The binder, a nanobody, covers a patch of strands and adjoining loops on a bacterial DapH/DapD/GlmU-related protein and extends to a helix and loop near the end of the target chain.

Target sequence: SGHPIDFERRNQGLEYAYPIVVGDNVWIGAGVQVMPGVTIGSNVVIGSGSIVTKNIPSNSVAVGNPCKVIRQITDDDRRKNWDR

Starting nanobody: QVQLVESGGGLVQAGGSLRLSCAVSGRTSNIKLMGWFRQAPGKEREFVATIIVSLGLTLYADSVKGRFTISRDTAKNMVFLQMNSLKIEDTALYYCAVGLGSGGGNFGSESTYSYWGQGTQVTVSS

The predicted pose of the binder on its target:
């Protein structure tokens, strides 16, 4: 299932020719730009200000310009107890 | 319908600490983000920190990384913001907010968050 992503996605004909594909459960920071033709998997976090020029695999935290994966998201992350 | 009540604000000297709490009640099963924003006088409200519930990840504004820690107590439906090494520029009205709905979005945008508390004032003095 798709969802709206509030980042600079161009619908000026470029996306039609070079689609951007985004999986589920993708969270982005402010000012993220995604280049045409990029595929972003599911369960991905992209840090603010990142410029995504290449595909990002599922279960990733990625940041930077150019955007790079800095770590994987794990089952331990999902089970964390935030208090105590 | 979700209700949020913040507490823990107050006056503190620079270098000091405060812990903010947010009690979350109502229909909480669809909450995807639990976070904090702040608004200083004359400025726009800005993102501080959030928990992405489905991923178990915490995210922070650059200005607070290393000093603030967001956490939650799932059993009590509470969200916390531990604020250490406070600076004068941290003075602001701090809001707890939660985001519902789809499985993604802009974690730092106010528009992603559907319900907001009334805010609790934090004042840092020299």
């Amino acid at each position: 299932s798709g969802h709206p992503i509030d980042f600079e996605r161009r619908n000026q004909g470029l996306e039609y020719a070079y689609p951007i594909v985004v999986g589920d459960n993708v969270w982005i920071g402010a000012g993220v730009q995604v280049m045409p033709g990029v595929t972003i998997g599911s369960n991905v976090v992209i840090g603010s200000g990142s410029i995504v020029t290449k595909n990002i695999p599922s279960n990733s935290v990625a940041v930077g310009n150019p955007c790079k994966v800095i770590r994987q998201i794990t089952d331990d992350d999902r089970r964390k107890n935030w208090d105590r | 319908q979700v209700q949020l009540v913040e507490s823990g604000g107050g006056l503190v000297q620079a270098g000091g600490s405060l812990r903010l709490s947010c009690a979350v009640s109502g229909r909480t099963s669809n909450i995807k983000l639990m976070g904090w924003f702040r608004q200083a006088p004359g400025k726009e409200r800005e993102f501080v920190a959030t928990i992405i519930v489905s991923l178990g990840l915490t995210l922070y504004a650059d200005s607070v990384k290393g000093r603030f820690t967001i956490s939650r107590d799932t059993a009590k439906n509470m969200v916390f913001l531990q604020m250490n090494s406070l600076k004068i520029e941290d003075t602001a009205l701090y809001y707890c907010a939660v985001g519902l709905g789809s499985g993604g979005g802009n974690f730092g945008s106010e528009s992603t968050y559907s319900y907001w508390g009334q805010g609790t004032q934090v004042t840092v003095s020299s």

All structures and effects on binding described here are computed, not measured. Numbering is sequential along each chain and follows no antibody scheme.

In the starting model, CDR3 residues G103, G105 and F107 form backbone hydrogen bonds with target N25, V26 and I28. Binder K32, L33, I52 and F107 surround target W27, while CDR2 leucines cover target N43, V45, I73 and D77. Each candidate is made from, and compared with, the best design so far, called the working design.

The K32Y/G105F candidate loses heavily on predicted affinity. In the working design, K32 of CDR1 lies against target W27, and G105 of CDR3 bonds to the backbone of target V26 and I28. The candidate has no reliable bound arrangement. A ring replacing glycine may obstruct backbone pairing, but the two mutations cannot be judged separately.

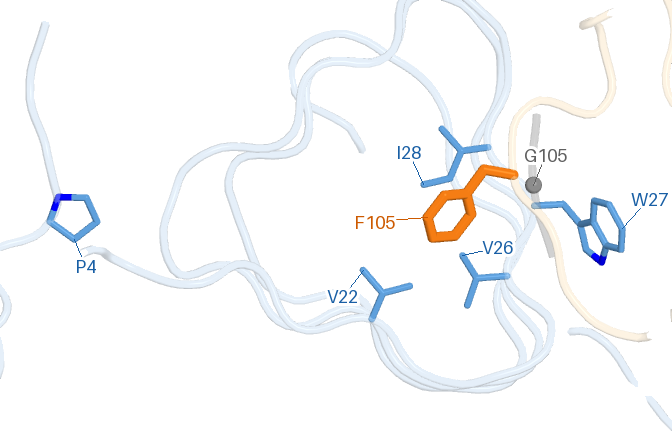
G105F is shown with the old residue in gray, the new side chain in orange and target residues, including V26, W27 and I28, in blue. Dashes in these pictures mark polar contacts in a single prediction; the text counts only contacts that most of the models share.

With S54R and L57Q, the binder is predicted to hold the target far less firmly. In CDR2, S54 hydrogen-bonds to target N25 and L57 rests on target I73 and D77; after mutation, the binder cannot be placed with confidence. Arginine's bulk, glutamine's polarity or both may be responsible.

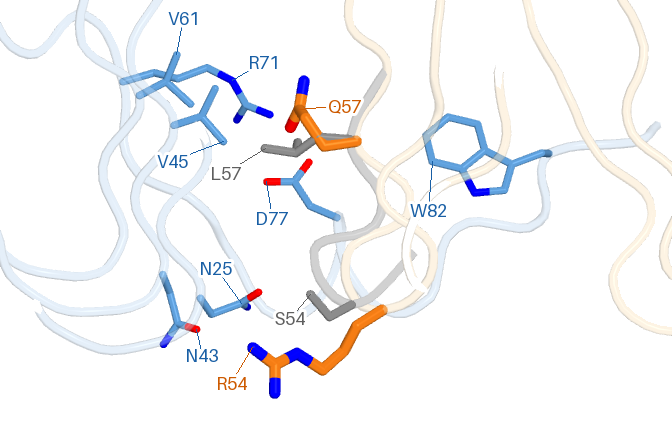
S54R and L57Q are overlaid on the earlier design's pose, near target N25, V45 and D77.

For F107L, predicted affinity is greatly diminished. F107 of CDR3 contacts target W27, I28 and G29 and pairs with the I28 backbone, whereas the leucine candidate finds no convincing pose. Leucine is also hydrophobic, which suggests that the site needs the broad, flat ring.

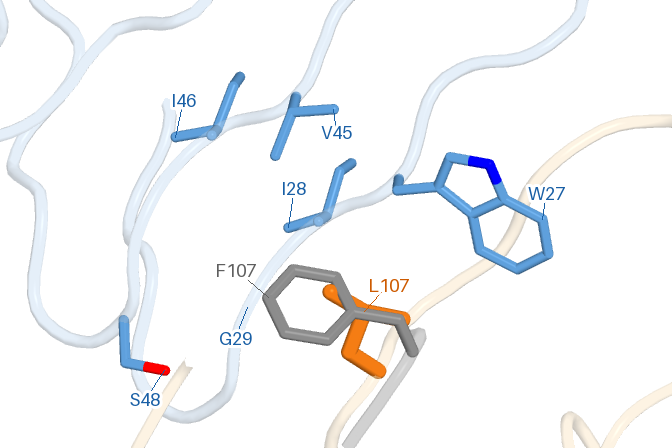
F107L is shown with target W27, I28 and G29.

Modelling places G105Y below the working design. Tyrosine keeps the backbone bond to target I28 but loses the one to V26, and binder G103 loses its bond to target N25. A side chain here seems to disturb the close approach of the two backbones.

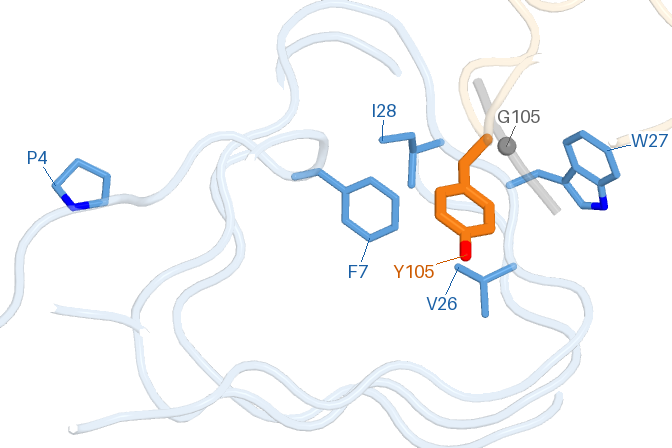
G105Y is shown with target P4, V26, W27 and I28.

The binder is next altered by G56L and G104N, and its predicted grip loosens. Both glycines only graze the target. L56 in CDR2 now meets target R78 and W82, while N104 in CDR3 contacts target I5, D24 and V26 and bonds to the backbone of G23, N25 and V26. Among other shifts, binder L57 leaves target D77. The added contacts do not explain the decline; either loop may depend on glycine's flexibility.

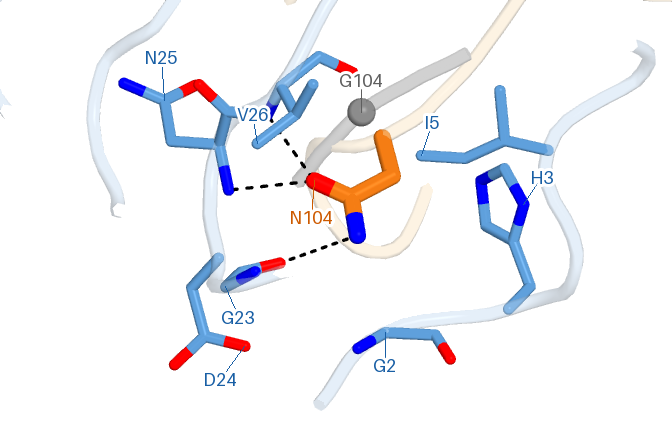
G104N is shown with target I5, G23, D24, N25 and V26.

N106G leaves the nanobody a far weaker binder in the prediction. N106 of CDR3 leans on target I28, which glycine scarcely reaches, and binder framework residue R72 loses contact with target W82. This position probably needs a side chain to cover target I28 or steady the loop.

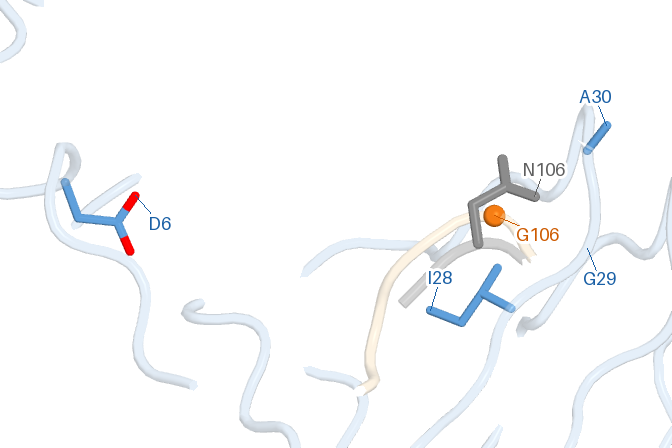
N106G is shown with target D6, I28 and G29.

Against the working design, L55F/T58S loses on computed affinity. In CDR2, F55 keeps leucine's contacts with target N43 and I73 and adds N25, W27 and V45. However, S58 gives up threonine's contact with target W82, and binder L57 parts from target D77. These losses may outweigh the gains, though neither mutation is isolated.

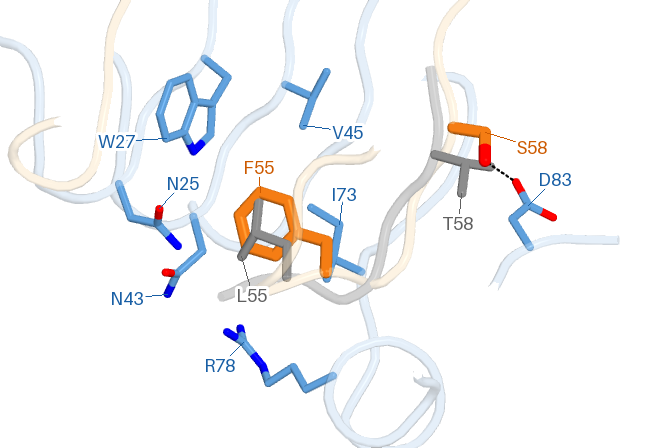
L55F and T58S are shown with target W27, N43, V45 and I73.

With N106H, the binder is expected to hold the target more firmly. Histidine stays against target I28 and adds a hydrogen bond to the backbone of target D6, while binder D73 no longer sits near the like charge of target D83. The larger side chain may fill this site better. N106H enters the working design.

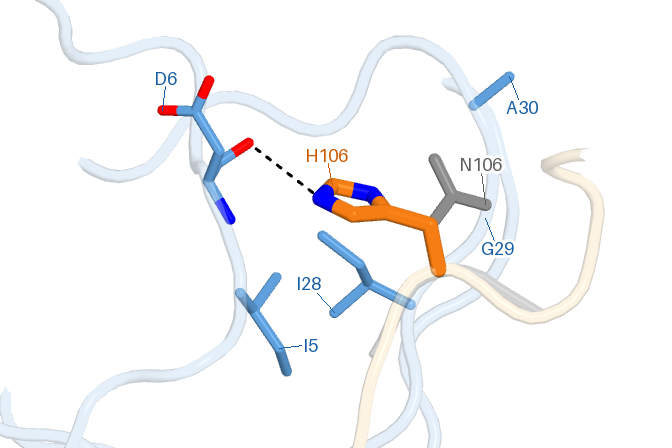
N106H is shown with target D6, I28 and G29.

For G104F, predicted affinity is diminished. Phenylalanine lies against target V22 and V26, where glycine makes little contact, and binder S54 gains a backbone hydrogen bond to target R78. Again, extra contacts bring no benefit, consistent with a loop shape that favors glycine.

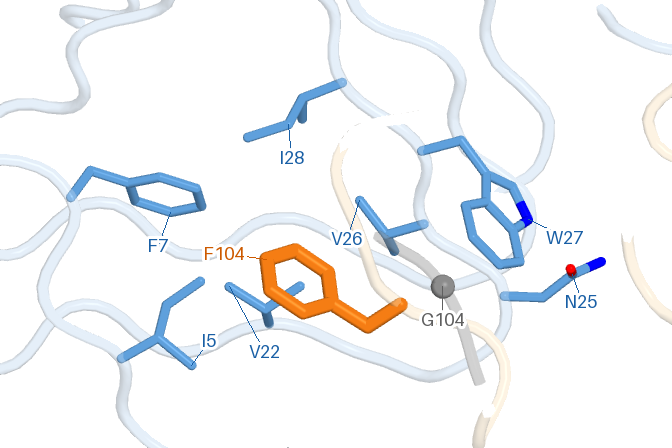
G104F is shown with target V22 and V26.

Modelling places H106L about level with the working design. Leucine loses the hydrogen bond to target D6 but rests against both D6 and I28, suggesting that filling the space matters more than that bond. Histidine is retained.

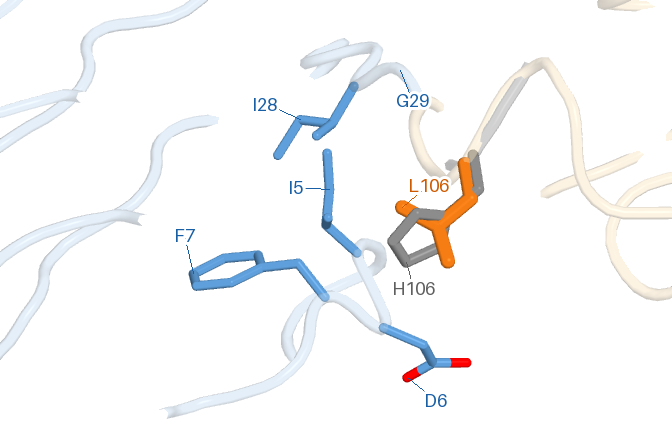
H106L is shown with target D6, F7 and I28.

When the binder is altered by L55G, its predicted grip loosens sharply. L55 spans target N43 and I73, and without its side chain no dependable pose emerges. Its nonpolar bulk probably helps seat CDR2.

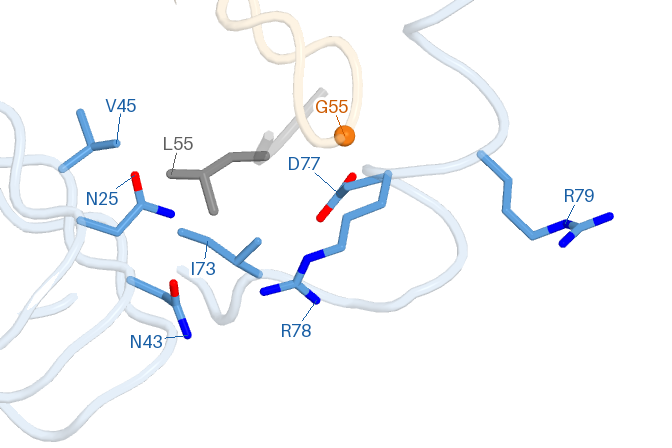
L55G is overlaid on the earlier design's pose, near target N43, V45 and I73.

G103N leaves the nanobody a stronger predicted binder. This CDR3 position keeps its backbone bond to target N25 and now also lies against that residue, while binder I52 regains a contact with target V45 seen in the starting model. A small polar side chain plausibly suits this polar neighbor without upsetting backbone pairing. G103N joins N106H in the working design.

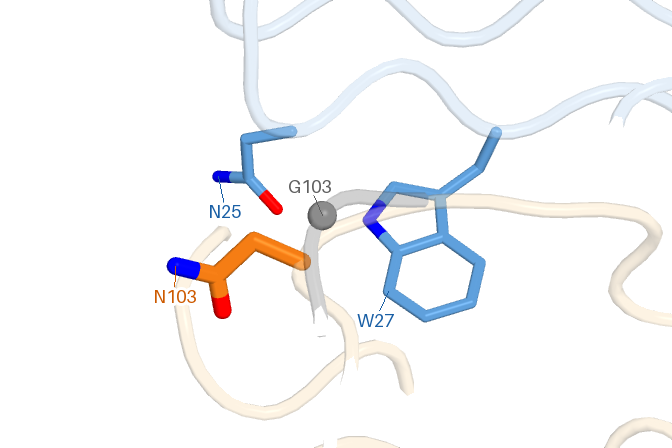
G103N is shown with target N25 and W27.

The I52V/L57F candidate loses by a wide margin on predicted affinity. In CDR2, the shorter V52 keeps target W27 but no longer reaches V45, and F57 trades target I73 and D77 for V45, V61 and R71. Binder N103 gains a backbone bond to target V26 but loses its packing against N25. Either mutation could spoil the fit over the hydrophobic patch.

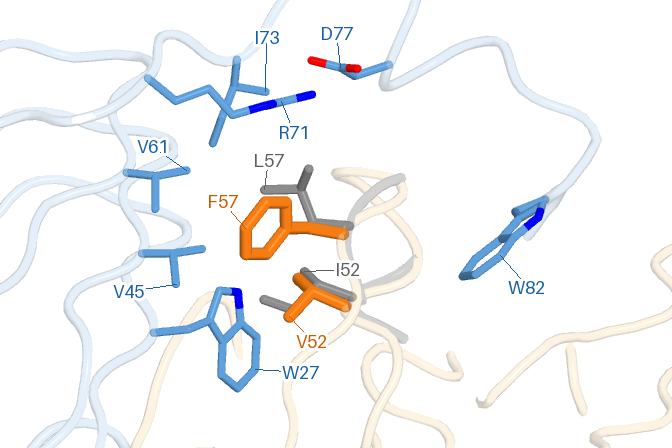
I52V and L57F are shown with target W27, V45, V61, R71 and I73.

With F107N, the modelled binder holds the target far less firmly. The ring that covers target W27, I28 and G29 gives way to a small amide, and the binder's placement becomes uncertain. Together with F107L, this points to a need for a large aromatic surface.

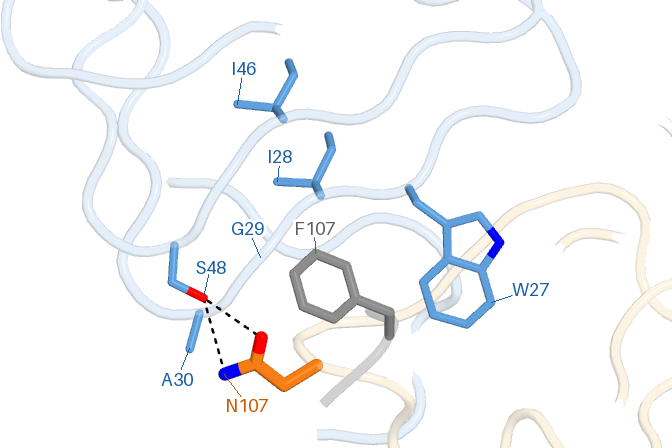
F107N is shown with target W27, I28 and G29.

For G105S, computed affinity is greatly diminished. Serine touches target W27 and keeps the backbone bond to I28 but, like tyrosine, loses the one to V26. Binder N103 also exchanges its backbone pairing with target N25 for other bonds nearby. Even a small side chain appears to disrupt the alignment.

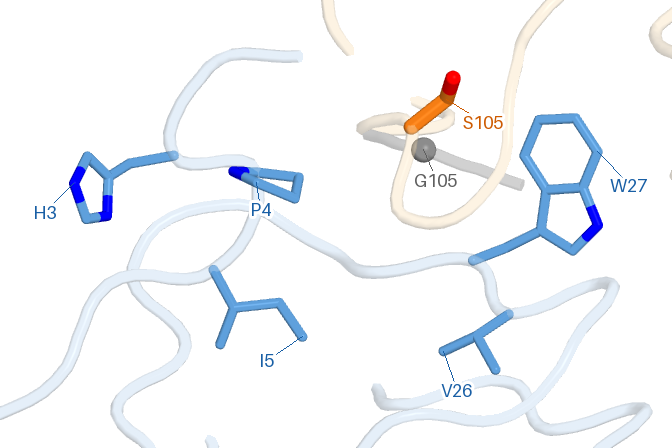
G105S is shown with target P4, V26 and W27.

Modelling places L57I/S102K above the working design. I57 keeps target I73 and exchanges D77 for V45, a more natural partner for a nonpolar side chain. K102 in CDR3, like the serine it replaces, only brushes the target near W27. The contacts hint at L57I as the cause, but neither mutation is tested alone. Both are carried forward.

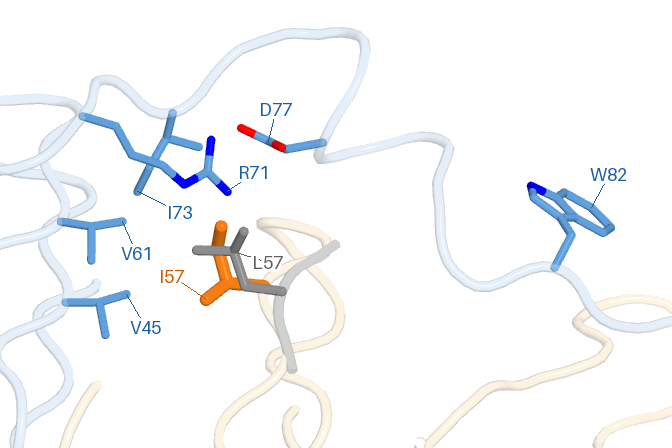
L57I is shown with target V45, I73 and D77.

The binder is altered by L59R, and its predicted grip loosens greatly. L59 of CDR2 sits on target V45, whereas the arginine candidate has no well-defined pose. A long, charged side chain is probably ill suited to this nonpolar spot.

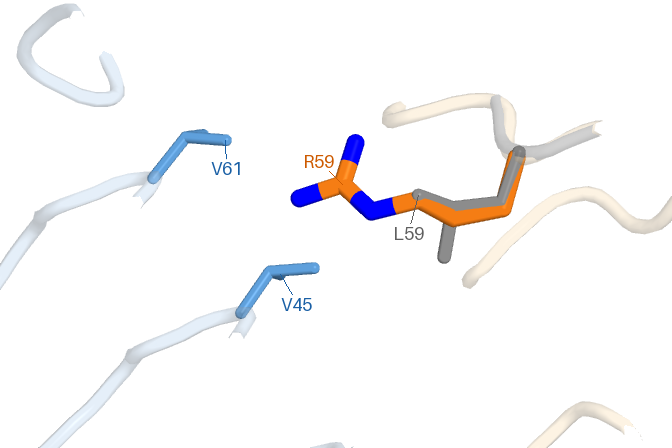
L59R is overlaid on the earlier design's pose, near target V45 and V61.

The best design overall carries L57I, S102K, G103N and N106H. It is predicted to bind far better than the starting nanobody, through a confidently modelled interface.

Final nanobody: QVQLVESGGGLVQAGGSLRLSCAVSGRTSNIKLMGWFRQAPGKEREFVATIIVSLGITLYADSVKGRFTISRDTAKNMVFLQMNSLKIEDTALYYCAVGLGKNGGHFGSESTYSYWGQGTQVTVSS

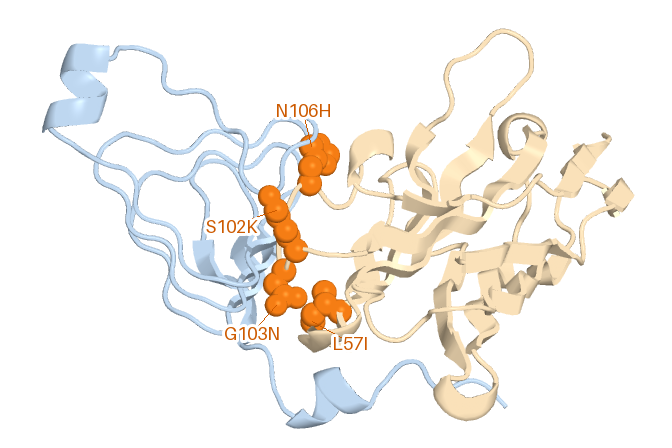
The final complex is shown with the target in pale blue, the binder in pale orange and the side chains that differ from the start as orange spheres.

The predictions favor a binder whose CDR3 backbone pairs with target N25, V26 and I28. In that loop they favor asparagine at 103, glycine at 104 and especially 105, histidine or leucine at 106, and phenylalanine at 107 against target W27. In CDR2 they favor aliphatic side chains, with I52, L55, I57 and L59 covering target W27, N43, V45 and I73. They argue against adding side chains at binder positions 104 and 105, removing them at 55 and 106, giving up the ring at 107 or placing arginine at 59. Across these models, additional contacts are no substitute for intact backbone pairing and well-fitted hydrophobic side chains.